# A helical minibinder against a condensin subunit from Streblomastix strix

The starting design is a 94-residue minibinder that lays its second and third helices against a largely helical surface. Its target is a condensin complex subunit 1 C-terminal domain-containing protein from Streblomastix strix, and the sequence used may be just one domain.

Target sequence: MKECNGLDSIMTLFNANINKESKDLAAISLSHLYRGQEIKDKSHKEIIAYLKTLINDPNEQIKESAKNGLQDLAGNSINKAEIEADGFAIPK

Starting design: SRRERAEELIARLEALIAKQKSRAGSPEYRAAYESVREFREAFAAILEAIPELAEDPEELEFWLDRTLDDLEGLLENLEERLDELEEEVEAAES

Predicted structure:
Amino acid sequence: MKECNGLDSIMTLFNANINKESKDLAAISLSHLYRGQEIKDKSHKEIIAYLKTLINDPNEQIKESAKNGLQDLAGNSINKAEIEADGFAIPK
Amino acid sequence: SRRERAEELIARLEALIAKQKSRAGSPEYRAAYESVREFREAFAAILEAIPELAEDPEELEFWLDRTLDDLEGLLENLEERLDELEEEVEAAES
Repeated sequence: MKECNGLDSIMTLFNANINKESKDLAAISLSHLYRGQEIKDKSHKEIIAYLKTLINDPNEQIKESAKNGLQDLAGNSINKAEIEADGFAIPK
Repeated sequence: SRRERAEELIARLEALIAKQKSRAGSPEYRAAYESVREFREAFAAILEAIPELAEDPEELEFWLDRTLDDLEGLLENLEERLDELEEEVEAAES
């Protein structure tokens, strides 16, 4: 698969950490785009950790999107192991 | 259609940018304008990436539907926070 410029831009936005709305959007979108695939960026652990914080977000849409994103990532065994580290239960 | 839904969301975001730009000369609104511009960049990047990554029409349909739901929800959240900012600024001016 050829590297996608849009994908790199999304990774850059997540790492920039400029504001919550952009970071939420970037993390959630990356989770869907990497459905069943290992996140090959060194930000792998940070993206997953951030998604875990969003499952308790007061905004219901963000909470739902983060739950779906974690489920999408868990289709890959490497991602699933990272998600379930420290006993985290993937939401249903 | 999904194209029409995406165009409607883009139109909402462009209207929001124009509103924030018109008042960004005020220090109270400058940061809000910058945040909306960054959200637009993320919005555009995501919409650009989906067709490049989808391998078949069913996968493209799935990602587009889910992504449009996320974009709409986050846009609504951003609109609410900008309305709250406007109320705070107006209260401070009275």

Binder helix 2 runs across a nonpolar patch formed by target I10, L13 and L25. Helix 3 also reaches target L25 and adds polar contacts with target E21, H32, R35, S65 and D72. All structures and binding effects described here are computed, and however reasonable they look, none has been measured. Each candidate makes substitutions in the baseline, the best binder so far, and is compared with it.

## Helices 2 and 3 along the target's face

The first candidate combines I46→V and W63→L, and computed binding goes up sharply. The shorter V46 still reaches target I10, L25 and S29. L63 keeps the tryptophan's contact with target H32 but trades R35 for the nonpolar L33. Less bulk may let the helices settle more closely, although neither substitution can be credited alone. Both pass into the baseline.

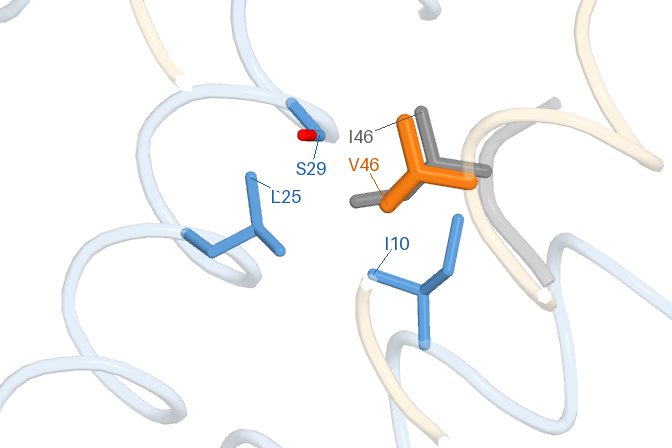
I46→V beside target I10, L25 and S29, with the old side chain in gray, the new one in orange and target residues in blue. Each close-up shows one of several predicted models, with close polar atoms joined by dashes; the text goes by what most predictions agree on, which may be fewer bonds.

With L53→P, the design is far less likely to bind, by the model. The leucine, at the end of helix 2, lies against target K2, C4, L7 and L33, and its backbone hydrogen-bonds to K2. Proline holds no lasting contact, and binder E52 also leaves target C4. Its ring probably both shortens the reach and constrains the backbone.

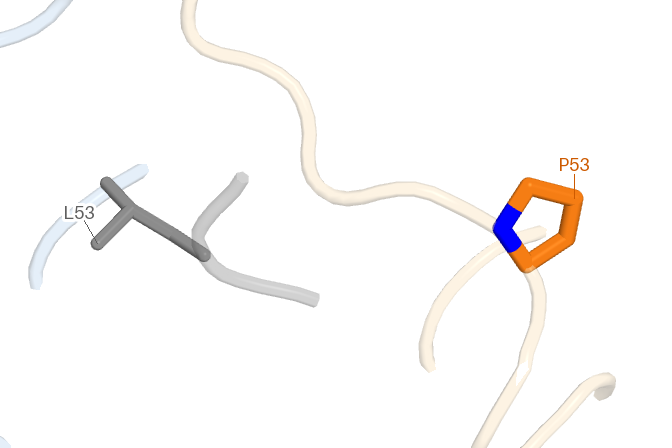
L53→P, with the old binder laid onto the new pose and no target residue near enough to draw.

Making L71→K and R81→Q together is expected to hurt greatly. In the baseline, L71 rests on target L25 and R81 forms a salt bridge with target E21. The candidate cannot be placed reliably, so its contacts are unknown. A charge beside the nonpolar patch, the loss of the ion pair, or both could be responsible.

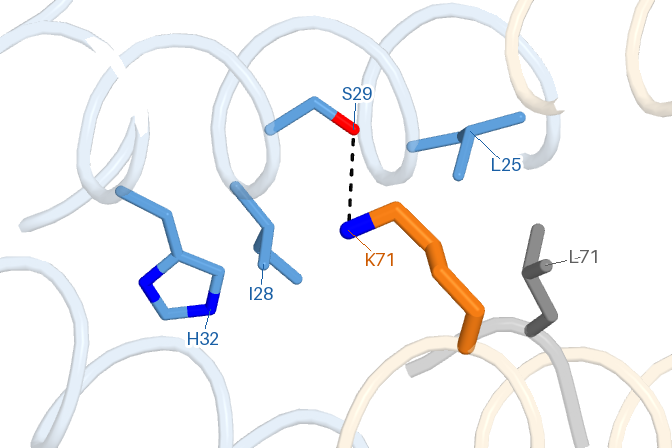
L71→K with target L25, I28, S29 and H32.

Under D70→K, the modelled interface deteriorates severely. The aspartate touches target I28 and hydrogen-bonds to target H32 and S65, whereas lysine merely leans on H32. Binder V46 also loses target L25, and binder L63 loses target L33. A long, positive side chain seems a poor fit for this close polar site.

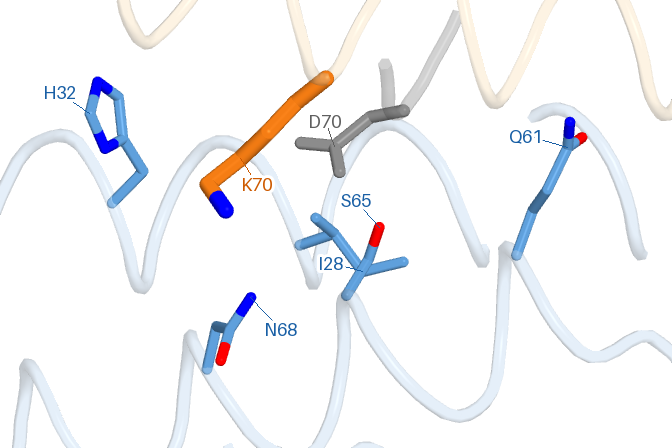
D70→K with target I28, H32, Q61, S65 and N68.

The next candidate pairs L74→K with E76→D, and computed binding falls steeply. L74 normally sits among target D24, L25 and I62, while E76 has no persistent partner. No trustworthy arrangement of the complex emerges. Burying a lysine is the likelier cause, but the pair does not isolate it.

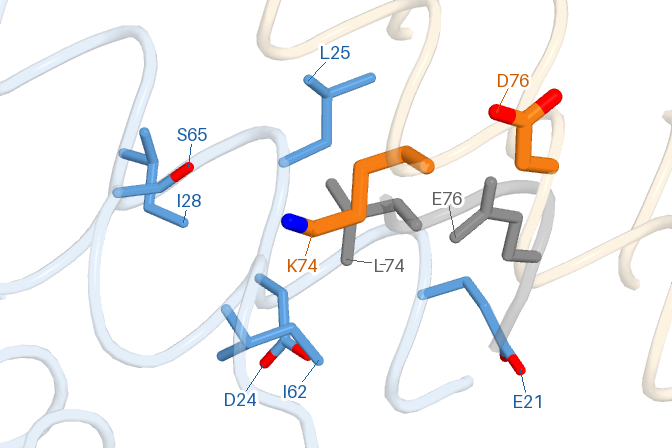
L74→K and E76→D, with target E21, D24, L25, I28, I62 and S65.

## The polar rim and the central patch

F62→Y leaves the design about as likely to bind, by the model. The ring stays against target R35, and the added hydroxyl permits a hydrogen bond to target D72. Binder R66, however, loses its salt bridge to that same aspartate, so one polar contact apparently replaces another. The baseline keeps phenylalanine.

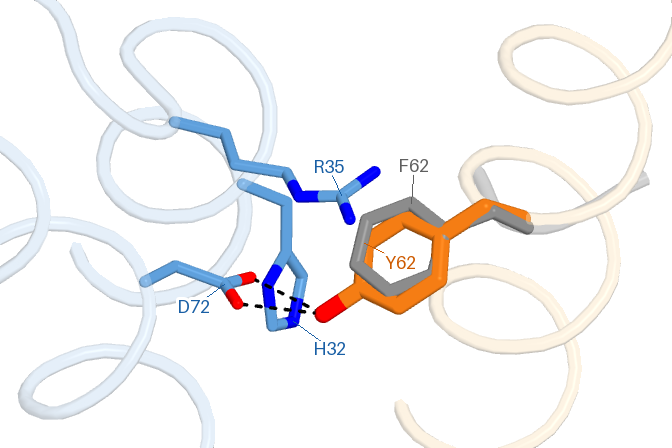
F62→Y with target H32, R35 and D72.

When F39→Y accompanies R66→F, the modelled interface deteriorates. Y39 reproduces the phenylalanine's packing on target E21 and L25 and its backbone hydrogen bond to target S22. F66 only grazes target H32, where arginine lay along H32 and N68 and paired with D72. Binder L63 also loses its contacts. The contacts point to position 66, though the substitutions are not tested separately.

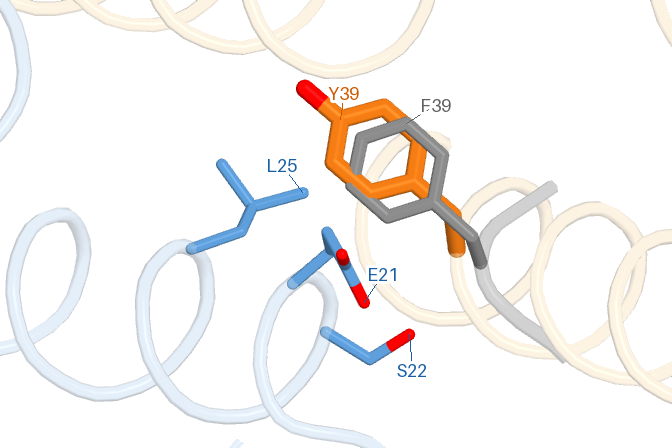
F39→Y with target E21, S22 and L25.

V46→H is expected to hurt. Histidine gains a hydrogen bond to target S29 and touches target L33, but gives up the valine's contacts with target I10 and L25. Across on helix 3, binder L63 comes away from target H32 and L33. A polar ring probably suits this greasy spot less well than a compact aliphatic group.

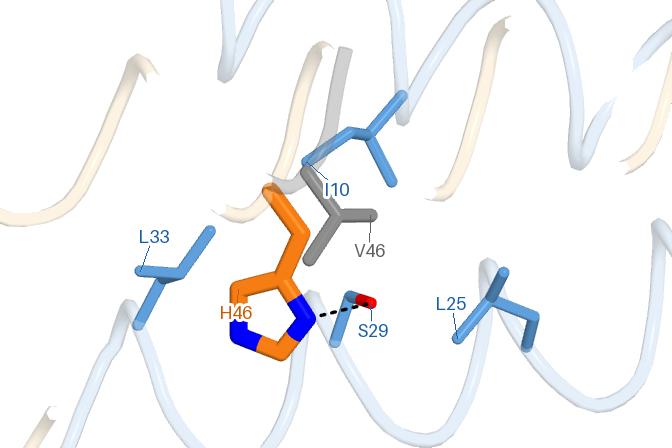
V46→H with target I10, L25, S29 and L33.

Computed binding holds roughly level with L74→F. Phenylalanine retains target D24, L25 and I62 and adds I28, while binder D70 loses I28 and binder N77 and L78 lose contacts with target E21. The site appears to accept a larger hydrophobe without rewarding it, and leucine stays.

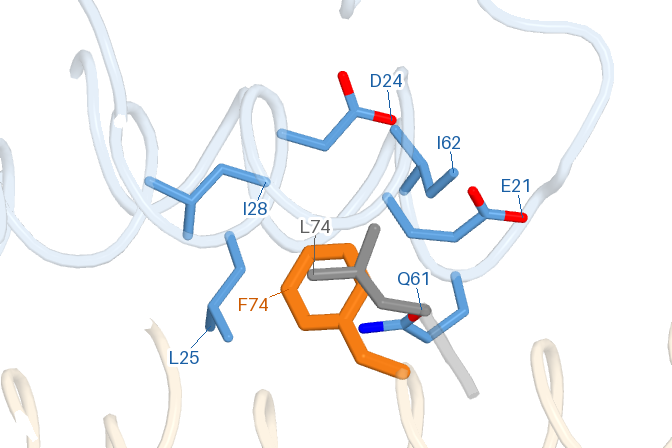
L74→F with target E21, D24, L25, I28, Q61 and I62.

After N77→Y, the design is less likely to bind, by the model. Asparagine hydrogen-bonds to target E21 and touches target I62, whereas tyrosine simply lies against E21. This edge seems better served by a short amide than by a broad ring.

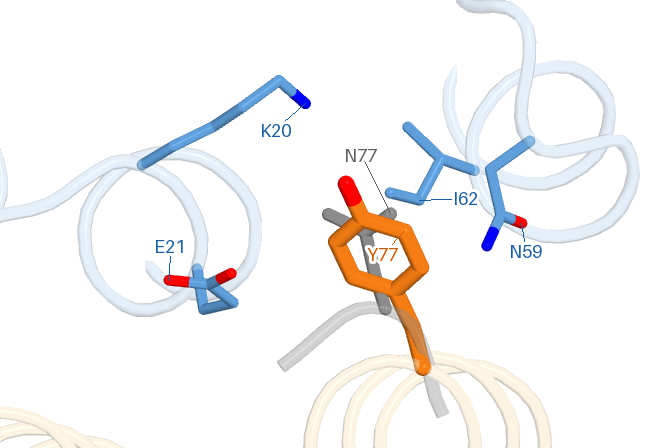
N77→Y with target K20, E21, N59 and I62.

Combining L53→W with D70→Q makes computed binding go down. Tryptophan loses target C4 but keeps K2, L7 and L33, extends to Y34 and Q37, and hydrogen-bonds to the backbone of L33. Glutamine still touches target I28 but bonds to S29 instead of H32 and S65. Leaving those polar partners may outweigh the wider reach of W53, though either substitution could be at fault.

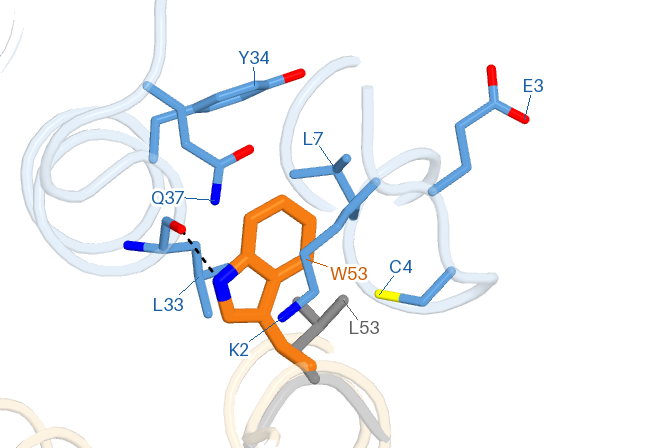
L53→W with target K2, E3, C4, L7, L33, Y34 and Q37.

## The surface around target L13 and L25

With A42→L, the modelled interface improves greatly. Alanine only brushes target L13, S22 and L25, while leucine fits against I10, L13, L25 and A26. Nearby, binder S35 and E38 gain hydrogen bonds to target N19. The leucine most likely fills a nonpolar hollow that alanine leaves open, outweighing losses such as binder V46's contact with target L25. L42 joins the baseline.

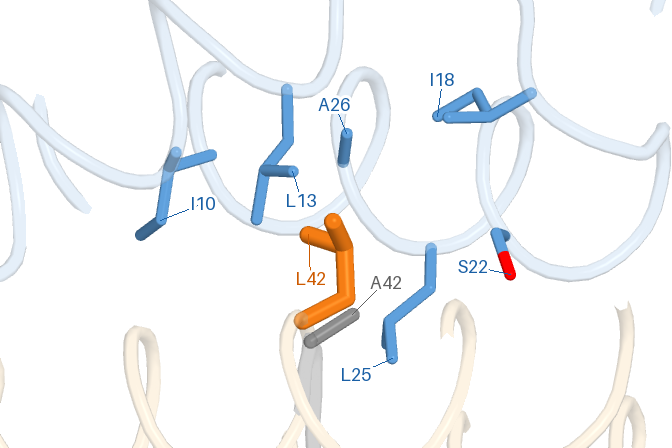
A42→L with target I10, L13, I18, S22, L25 and A26.

E38→G is expected neither to help nor to hurt appreciably. Glutamate rests on target I18 and hydrogen-bonds to the side chain and backbone of target N19, whereas glycine hardly reaches I18 and S22. These peripheral bonds seem to add little, perhaps because water competes for them. The baseline retains E38.

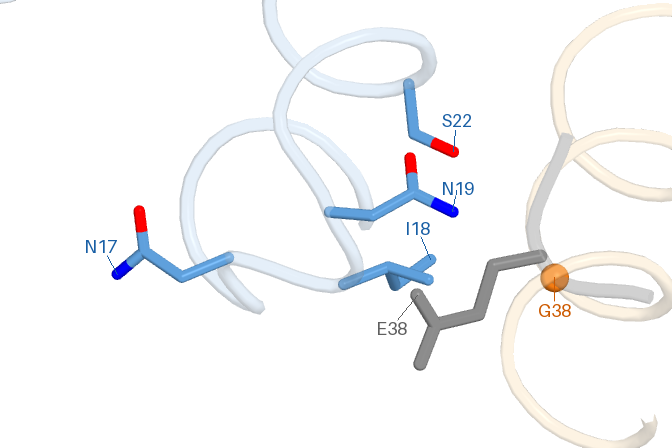
E38→G with target N17, I18, N19 and S22.

A candidate carrying L74→M and L78→Y is less likely to bind, by the model. Methionine keeps target L25 and gains I28 but loses D24 and I62, while Y78 lies on target E21 as the leucine does. Binder G73 and N77 lose contacts with target N59. A looser hold around target I62 and N59 may explain the result, without singling out either substitution.

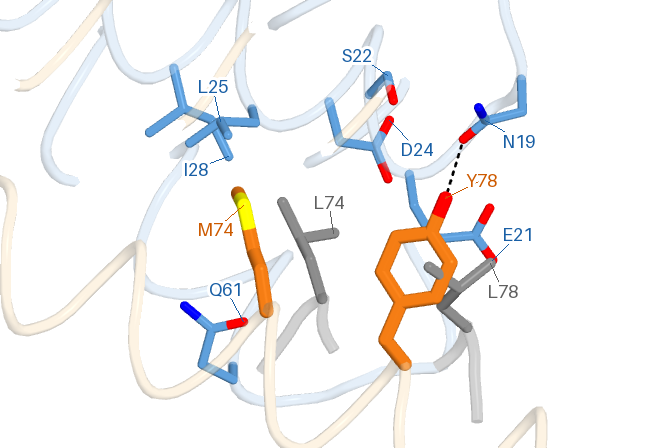
L74→M and L78→Y, with target N19, E21, S22, D24, L25, I28 and Q61.

L42→K sends computed binding sharply down. The leucine's contacts with target I10, L13, L25 and A26 give way to a complex too uncertain to interpret. Lysine has length, but its charge would find no partner among these residues, which suggests that the hollow needs specifically nonpolar bulk.

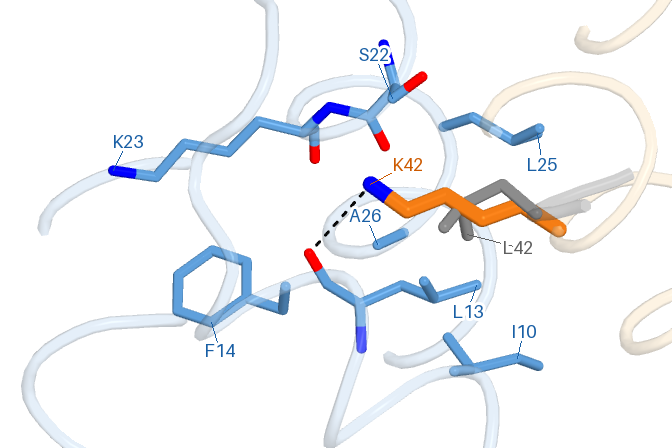
L42→K with target I10, L13, F14, S22, K23, L25 and A26.

## The surface around target H32 and L33

D70→S is expected to help. In the present baseline the aspartate hydrogen-bonds only to target S65, while serine bonds to both H32 and S65. Binder L71 gains target L25 and binder L74 gains target I28, although binder L63 leaves target H32. A small, neutral hydroxyl may let helix 3 sit closer, consistent with the poorer predictions for candidates bearing lysine or glutamine here. S70 is carried forward.

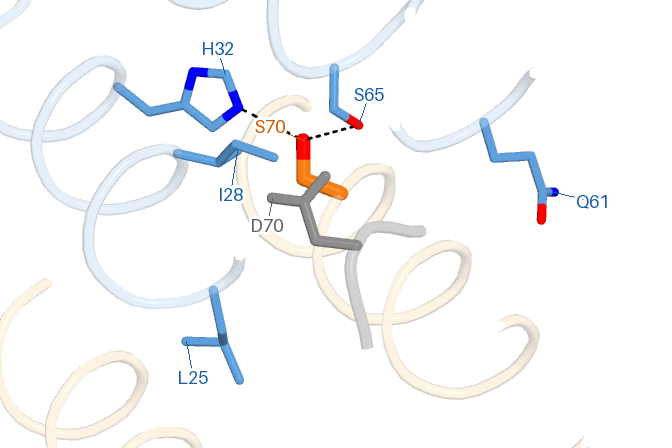
D70→S with target L25, I28, H32, Q61 and S65.

With L53→Y and T67→Q together, the modelled interface deteriorates badly. Tyrosine keeps target L7 but loses K2, C4 and L33. Where threonine scarcely meets target H32, glutamine presses on H32 and S29 and hydrogen-bonds to the backbone of S29. The loss of packing at position 53 is a plausible cause, but crowding by Q67 cannot be excluded.

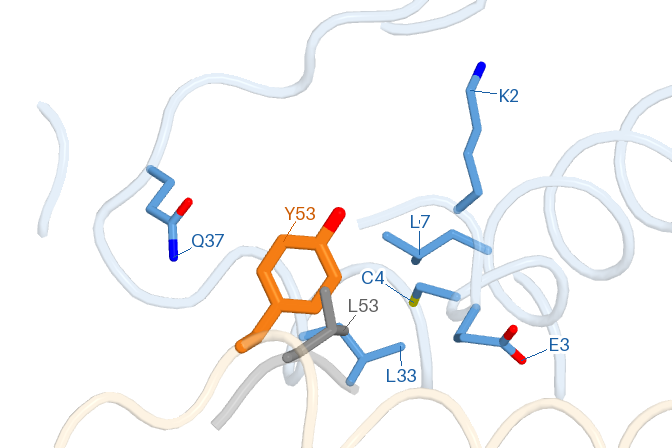
L53→Y with target K2, E3, C4, L7, L33 and Q37.

## The interface as a whole

The best design carries A42→L, I46→V, W63→L and D70→S. By the model, it is far more likely to bind than the starting design, and its interface is predicted with confidence.

Final design: SRRERAEELIARLEALIAKQKSRAGSPEYRAAYESVREFRELFAAVLEAIPELAEDPEELEFLLDRTLDSLEGLLENLEERLDELEEEVEAAES

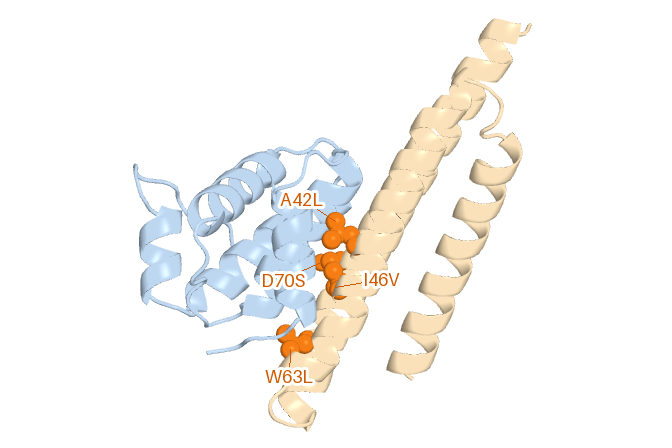
The whole final complex, with the target in pale blue, the binder in pale orange and the side chains that differ from the start as orange spheres.

The predictions favor a well-fitted nonpolar core. Binder position 42 does best with leucine, filling the space among target I10, L13, L25 and A26, with a compact valine beside it at 46. L53 holds the end of helix 2 against target C4, L7 and L33. Binder F39, L71 and L74 surround target L25, and position 74 also accepts phenylalanine. Leucine at 63 is favored over tryptophan only as part of a pair with V46.

On the polar side, the predictions favor a small hydrogen-bonding residue at binder position 70, facing target H32 and S65, and a short amide at 77. Binder R66 is probably worth keeping opposite target D72, while positions 38 and 62 show some tolerance.

The predictions disfavor lysine at binder positions 42 and 70, histidine at 46, proline at 53 and tyrosine at 77. Lysine at 71 or 74 and aromatic rings at 53 are also suspect, although they appear only in paired substitutions. Overall, this target is predicted to want close, uncharged packing around L25, flanked by polar groups sized to meet their partners.